Client: The target is a helix-turn-helix domain-containing protein from Phascolarctobacterium: MYDEIKLKGVGARIRNLRADQELTQFELAEKIGVSQTHLSNIECGRVQISLKLLLRIANVLERRLDYFLGLPSLPFADAAPQGSYTVEELGTLLQMLQLLKTTNH

The starting nanobody is: DVQLVESGGGLVQPGGSLRLSCAASGFTLSTYAMSWFRQAPGKEREFIGAIFPRRDRTYYADSEKGRFTISRDNSKNTLYLQMNSLRPEDTAVYYCAALPISRGTLSDPVAYWGQGTLVTVSS

This is the structural model for those sequences.
């Protein structure tokens, strides 16, 4: 599941949720502080989104990070948008969660 | 040679305590994010918790918060898991893992693993 998350799932989930909330790309881009072109590239998978920007999108769209990442739930504490993690710690914790899906070798 | 070796597993009675060790060689443990996982027979692997270089900050799985404590001793290049109030459901093979700190991108994990140490909680 995690193998394709960067390119196939995250951008599409951003686009779908934005559309469901009736926001244009321009409107969301303004709320998160990027150009419309940059957001378009993220939604289409042409550019890999940073975790920092993903956290801003999650906060604006009021959806947990696990939605965007295709995870069932985070097994530790509240979602990162509440500010308890650094970006580096969150990224590493997410990699640890990806290890749950590999066979023990 | 990078190596992680768990030790300290064994048979313990319900309600008891046990401290697991994970000795690292071939790298400096304090520069990595270190974590504990476990896997009971026939079950999926579980995340227990992690300790990070920045201020030895720890994170625990919600189900394990309060009973287990992760610490490390940099002078011995060793990671610890203190387990208290053990229950039969804690019976599993316990693994330590080392991950480099993420640069804030979504990338596949690169981890070093130990071979595991068995903990059996039974009367």
């Amino acid at each position: 599941m995690y193998d394709e998350i960067k390119l196939k799932g995250v951008g599409a989930r951003i686009r779908n949720l934005r559309a469901d909330q009736e926001l244009t790309q321009f409107e969301l881009a303004e709320k998160i502080g990027v150009s419309q072109t940059h957001l378009s590239n993220i939604e289409c998978g042409r550019v890999q989104i940073s975790l920092k920007l993903l956290l801003r999108i999650a906060n604006v769209l009021e959806r947990r990070l696990d939605y965007f990442l295709g995870l069932p739930s985070l097994p530790f504490a509240d979602a990162a948008p509440q500010g308890s993690y650094t970006v580096e710690e969150l990224g590493t914790l997410l990699q640890m969660l990806q290890l749950l899906k590999t066979t023990n070798h | 040679d990078v190596q992680l070796v768990e030790s300290g597993g064994g048979l313990v009675q319900p309600g008891g305590s046990l401290r697991l060790s994970c000795a690292a060689s071939g790298f400096t443990l304090s520069t990595y994010a270190m974590s504990w996982f476990r896997q009971a027979p026939g079950k999926e692997r579980e995340f227990i918790g992690a300790i990070f270089p920045r201020r030895d900050r720890t994170y625990y799985a919600d189900s394990e918060k309060g009973r287990f404590t992760i610490s490390r001793d940099n002078s011995k290049n060793t990671l610890y898991l203190q387990m208290n109030s053990l229950r039969p459901e804690d019976t599993a093979v316990y693994y330590c893992a080392a991950l480099p700190i993420s640069r804030g991108t979504l990338s596949d994990p690169v981890a070093y693993w130990g071979q595991g140490t068995l903990v059996t909680v039974s009367s």

Numbering runs sequentially along each chain. How does the nanobody sit?

Consultant: Structures and binding changes here are computed predictions, not laboratory measurements. The binder's framework F37, F47 and W113 cover a hydrophobic helical patch at target M96, L99 and L100. CDR2 meets the target around Y85, E89 and L93, while CDR3 runs along T92 and Q95 and reaches L51.

Client: The first trial is P109F, in CDR3, where the proline touches target Q95, Q98 and L99. Is it positive, negative or null for affinity?

Consultant: Negative, most likely: no reliable complex is predicted. The larger ring may not fit this loop arrangement. The starting design remains the template, our best so far.

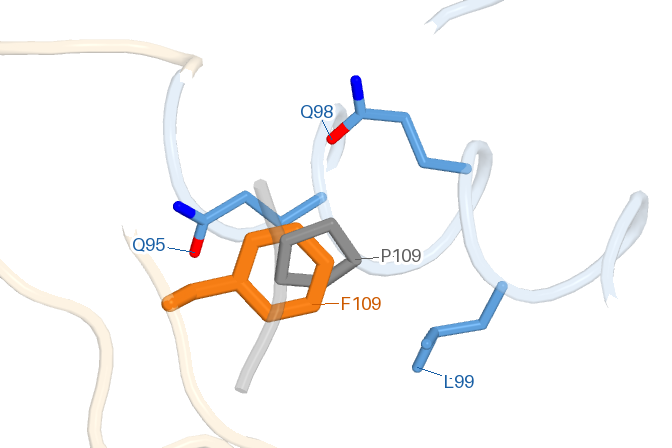
P109F beside target Q95, Q98 and L99, with the old side chain gray, the new one orange and target residues blue. Only one of the repeated predictions is pictured each time, with dashes for its possible hydrogen bonds; the text goes by what most predictions agree on, which may be fewer bonds.

Client: Binder S35 and A50 touch target M96, while T105 has no steady partner. Which way would S35W+A50L+T105S move binding?

Consultant: Downward, by prediction, with no settled pose. Two larger side chains might crowd target M96, though no swap is isolated.

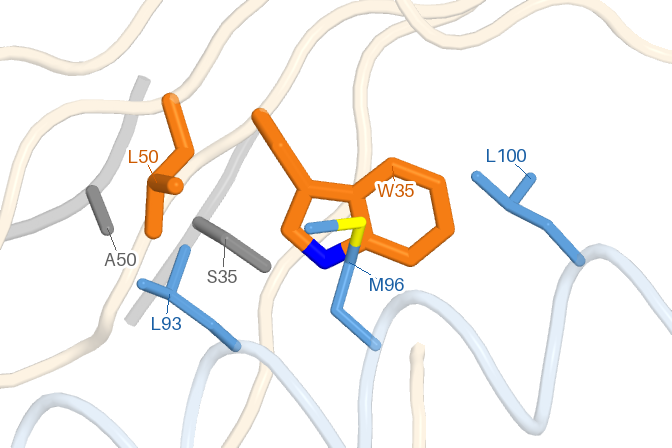
S35W and A50L near target L93, M96 and L100.

Client: Binder S35 meets target M96, F52 covers target E89, T92 and L93, and D108 grazes the surface. Is S35R+F52L+D108R predicted to bind more strongly?

Consultant: No, more weakly, and its placement is uncertain. A charge buried beside target M96 is one possible cause.

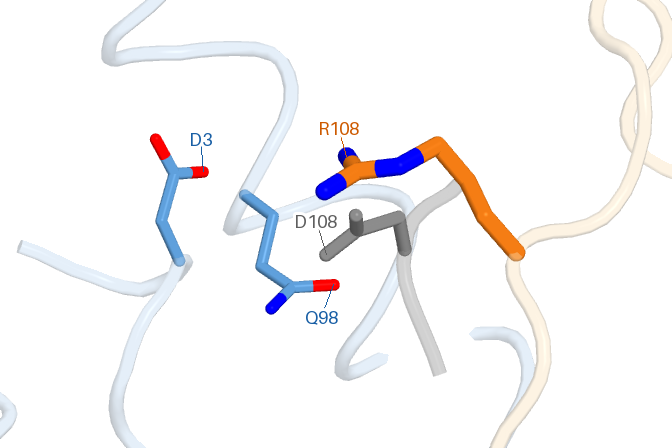
D108R near target D3 and Q98.

Client: Rate F52D+I101Q+P109T. It changes the same F52 and P109, plus I101, which rests on target E88.

Consultant: Negative for predicted affinity, without a dependable pose. Aspartate could repel target E89 and sacrifice aromatic packing, but the other swaps may contribute.

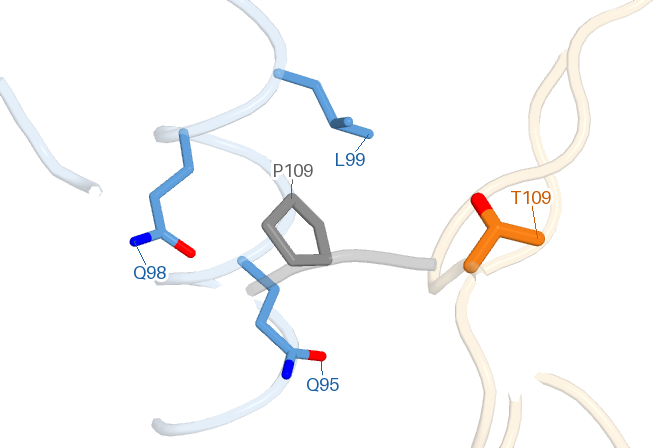
P109T beside target Q95, Q98 and L99.

Client: CDR3's V110 has no lasting target contact. In what direction, if any, would V110R move binding?

Consultant: Downward, in the model. No clear pose emerges, and the contacts do not explain why.

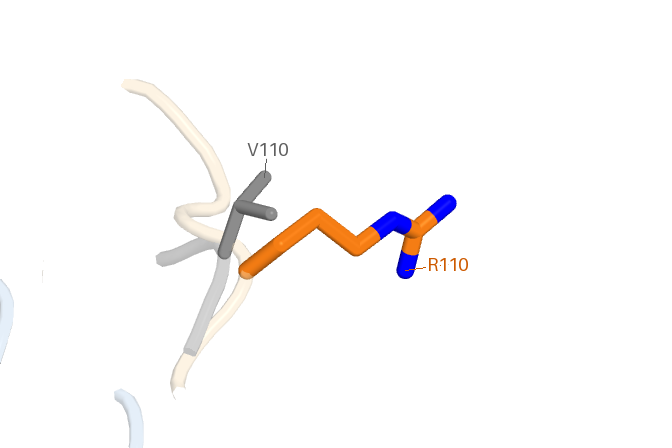
V110R, with no target residue close enough to draw.

Client: Binder Y59 packs against target Y85 and L93 and hydrogen-bonds to E89. Binder G104 pairs backbones with target L51, and P109 lies by target Q95. Is Y59I+G104I+P109H predicted to bind more strongly?

Consultant: No, it appears weaker and cannot be placed reliably. Losing the tyrosine's hydrogen bond or the glycine's flexibility could be responsible.

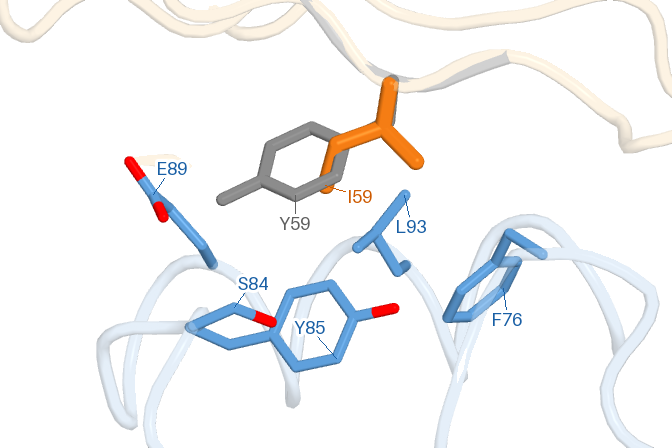
Y59I near target Y85, E89 and L93.

Client: Rate I101P+P109F+V110R. In CDR3, I101 touches target E88, P109 touches target Q95, Q98 and L99, and V110 lacks a partner.

Consultant: Strongly positive in the prediction, and it becomes the template. F109 packs against target I5, Q95 and L99 and pairs backbones with I5. R110 lies against target Y2 and forms a salt bridge with E4, while P101 only brushes target T92.

P109F and V110R each scored worse alone, so the benefit depends on the combination. Perhaps moving the proline reshapes CDR3 to meet the target's N-terminal strand, but I101P is not tested separately.

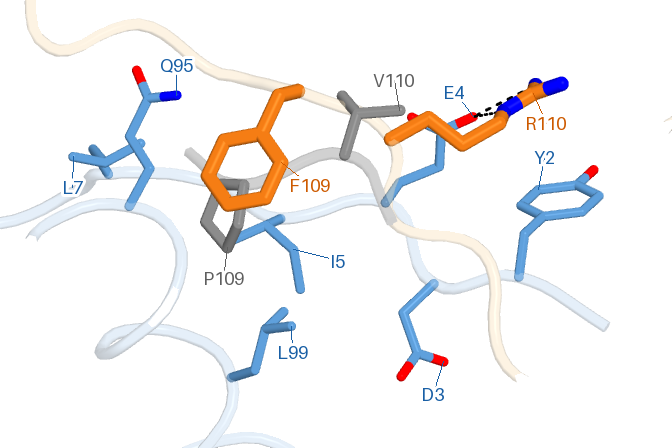
P109F and V110R near target Y2, E4, I5, Q95 and L99.

Client: Binder D108 now forms a salt bridge with target K6 and hydrogen-bonds to the L7 backbone. Where would D108N move binding?

Consultant: Downward, as computed. Asparagine keeps the packing and hydrogen bond but loses the salt bridge. Since the shapes are so similar, the charge probably matters.

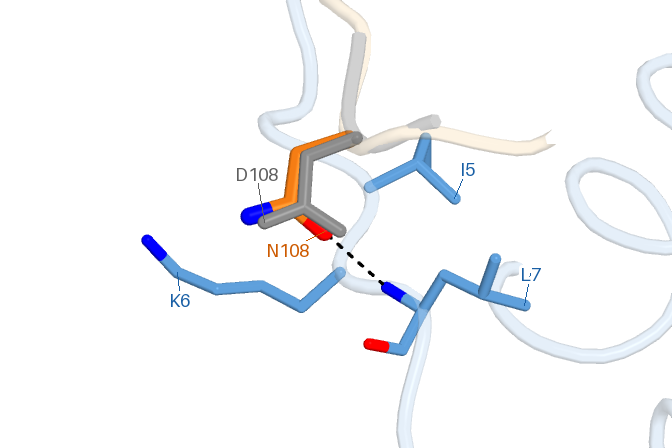
D108N beside target I5, K6 and L7.

Client: Is R110T predicted to bind more strongly? It replaces the arginine contacting target Y2 and E4.

Consultant: No, it appears comparable, so the template keeps arginine. Threonine still touches target Y2, and binder L106 picks up target L94. The salt bridge to E4 seems dispensable.

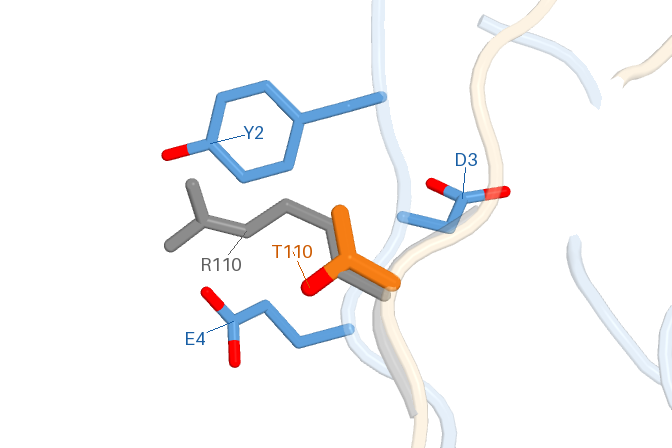
R110T beside target Y2, D3 and E4.

Client: Rate S102A. This CDR3 serine sits against target G91 and T92, with its backbone hydrogen-bonded to T92.

Consultant: Null for predicted affinity, so serine stays. Alanine keeps those contacts, suggesting they need no hydroxyl, although neighboring contacts shift.

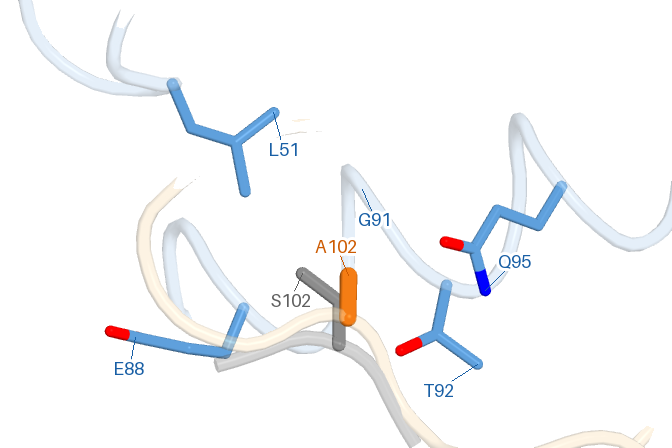
S102A near target G91, T92 and Q95.

Client: A97, at the base of CDR3, only skims target L99. Which way would A97D move binding?

Consultant: Sharply downward, by prediction. Aspartate contacts target L99, and binder F37 loses its hold on that leucine. Burying a charge in this hydrophobic patch is probably costly.

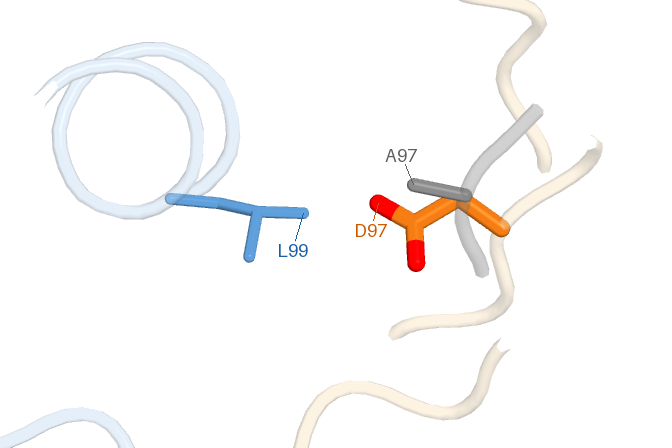
A97D beside target L99.

Client: Binder S35 touches target M96, S102 touches target G91 and T92, and S107 meets target Q48 and Q95. Is S35Y+S102Q+S107N predicted to bind more strongly?

Consultant: No, far more weakly. Y35 adds a hydrogen bond to target T92, but Q102 trades its contacts for target Q95, and N107 loses the backbone bond to Q95. Larger side chains may disturb a close fit, though none can be singled out.

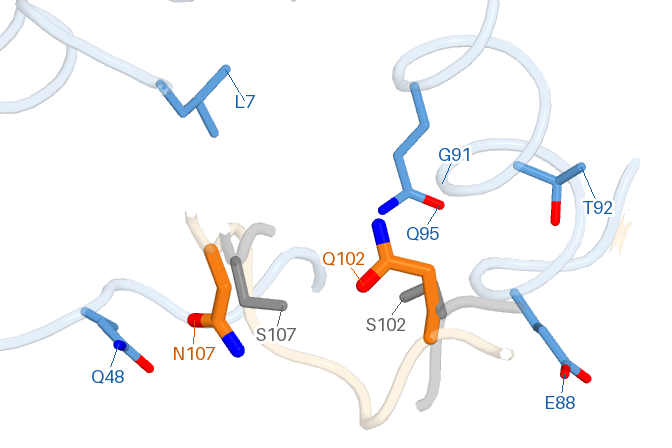
S102Q and S107N near target Q48, G91, T92 and Q95.

Client: Rate R57T. This CDR2 arginine hydrogen-bonds to target S84, rests on Y85 and forms a salt bridge with E89.

Consultant: Positive, the model suggests, and it joins the template. Threonine packs against target Y85 and E89 and hydrogen-bonds to E89, while binder T105 gains target I49. With binder R54 and R55 nearby, a short neutral residue may ease crowding among positive charges.

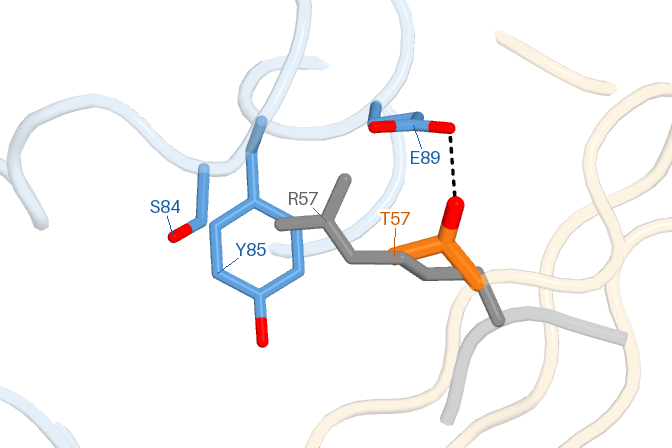
R57T beside target S84, Y85 and E89.

Client: Binder R55 bonds to the target's S84 backbone and pairs with E89's charge. In what direction would R55N move binding?

Consultant: Downward, as modelled. Asparagine finds no steady partner. Binder R54 takes over both interactions, but T57 loses its bond to target E89 and F52 loses target L93, so the compensation seems incomplete.

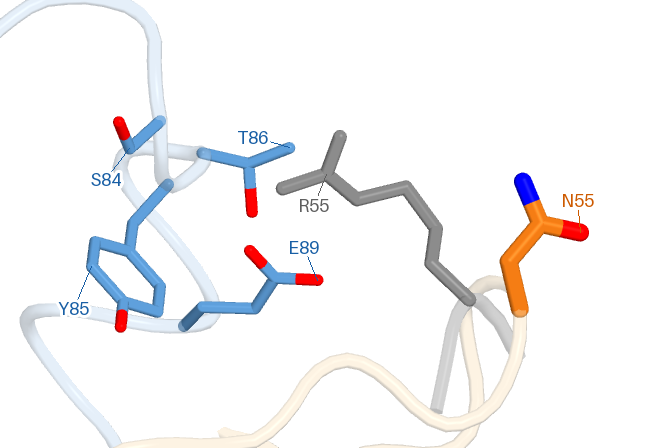
R55N near target S84, T86 and E89.

Client: Is R55S+S102R+R110G predicted to bind more strongly? The old residues meet target S84 and E89, G91 and T92, and Y2 and E4, respectively.

Consultant: No, much more weakly, with no trustworthy pose. Removing two contacting arginines while forcing another into a tight spot may disrupt several regions at once.

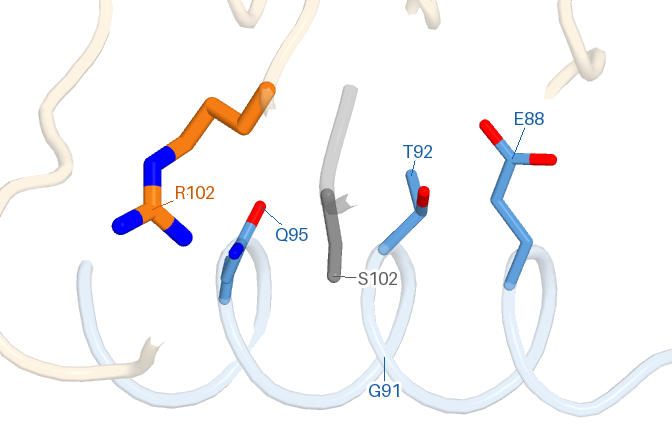
S102R near target E88, G91, T92 and Q95.

Client: Rate L99D. The binder's own L99, in CDR3, lies against target Q95 and M96.

Consultant: Strongly negative for expected affinity, and the pose becomes uncertain. As with A97D, the likely problem is a charge facing the hydrophobic helix, here with lost leucine packing too.

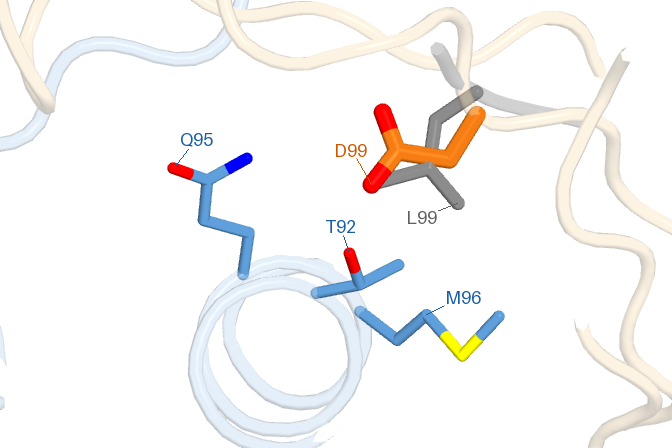
Binder L99D near target T92, Q95 and M96.

Client: Binder S102 still touches target G91 and T92. Which way would S102A move binding on the template carrying T57?

Consultant: Downward, according to the prediction. Local contacts survive and some appear elsewhere, but binder Y59 loses target P75, and R45 loses a backbone bond to target T102. The local contacts do not explain why this swap was neutral earlier; its effect may depend on the background.

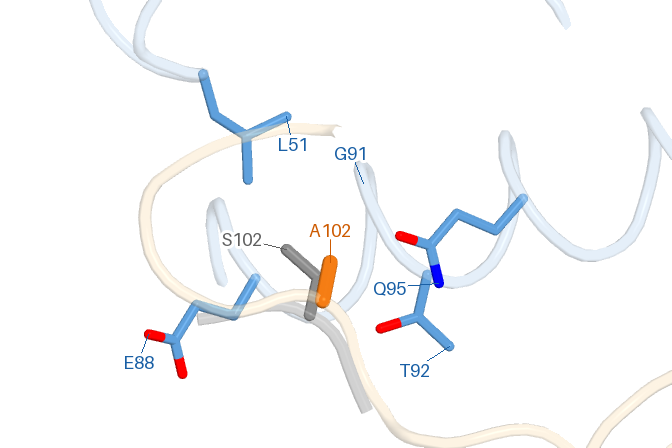
S102A beside target L51, G91 and T92.

Client: Which design is best overall?

Consultant: The one carrying R57T+I101P+P109F+V110R. It is predicted to bind far better than the start, with moderate confidence in its interface: DVQLVESGGGLVQPGGSLRLSCAASGFTLSTYAMSWFRQAPGKEREFIGAIFPRRDTTYYADSEKGRFTISRDNSKNTLYLQMNSLRPEDTAVYYCAALPPSRGTLSDFRAYWGQGTLVTVSS

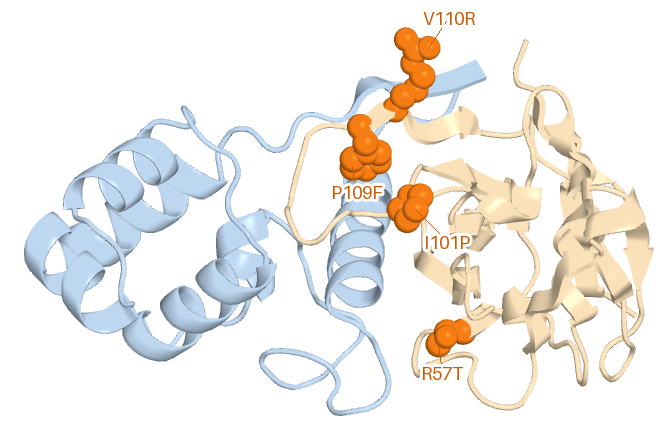
The whole final complex, with the target pale blue, the binder pale orange and the side chains of R57T+I101P+P109F+V110R as orange spheres.

Client: What does this target want from a binder?

Consultant: The predictions favor hydrophobic cover for the target helix from L93 to L100, supplied by binder F37, F47, L99 and W113. Around target Y85 and E89, they favor aromatic F52 and Y59, a positive R55 and a short, polar T57.

Along the target's N-terminal strand, they favor CDR3 backbone pairing, with a negative D108 facing target K6. F109 fits there in combination with P101 and R110, although threonine then serves about as well at 110.

They argue against aspartate at binder 97 or 99, and against removing the charges at 55 or 108. Binder 35, 50 and 102 seem best kept small, with serine the safer choice at 102, though the evidence against bulk comes only from combined swaps.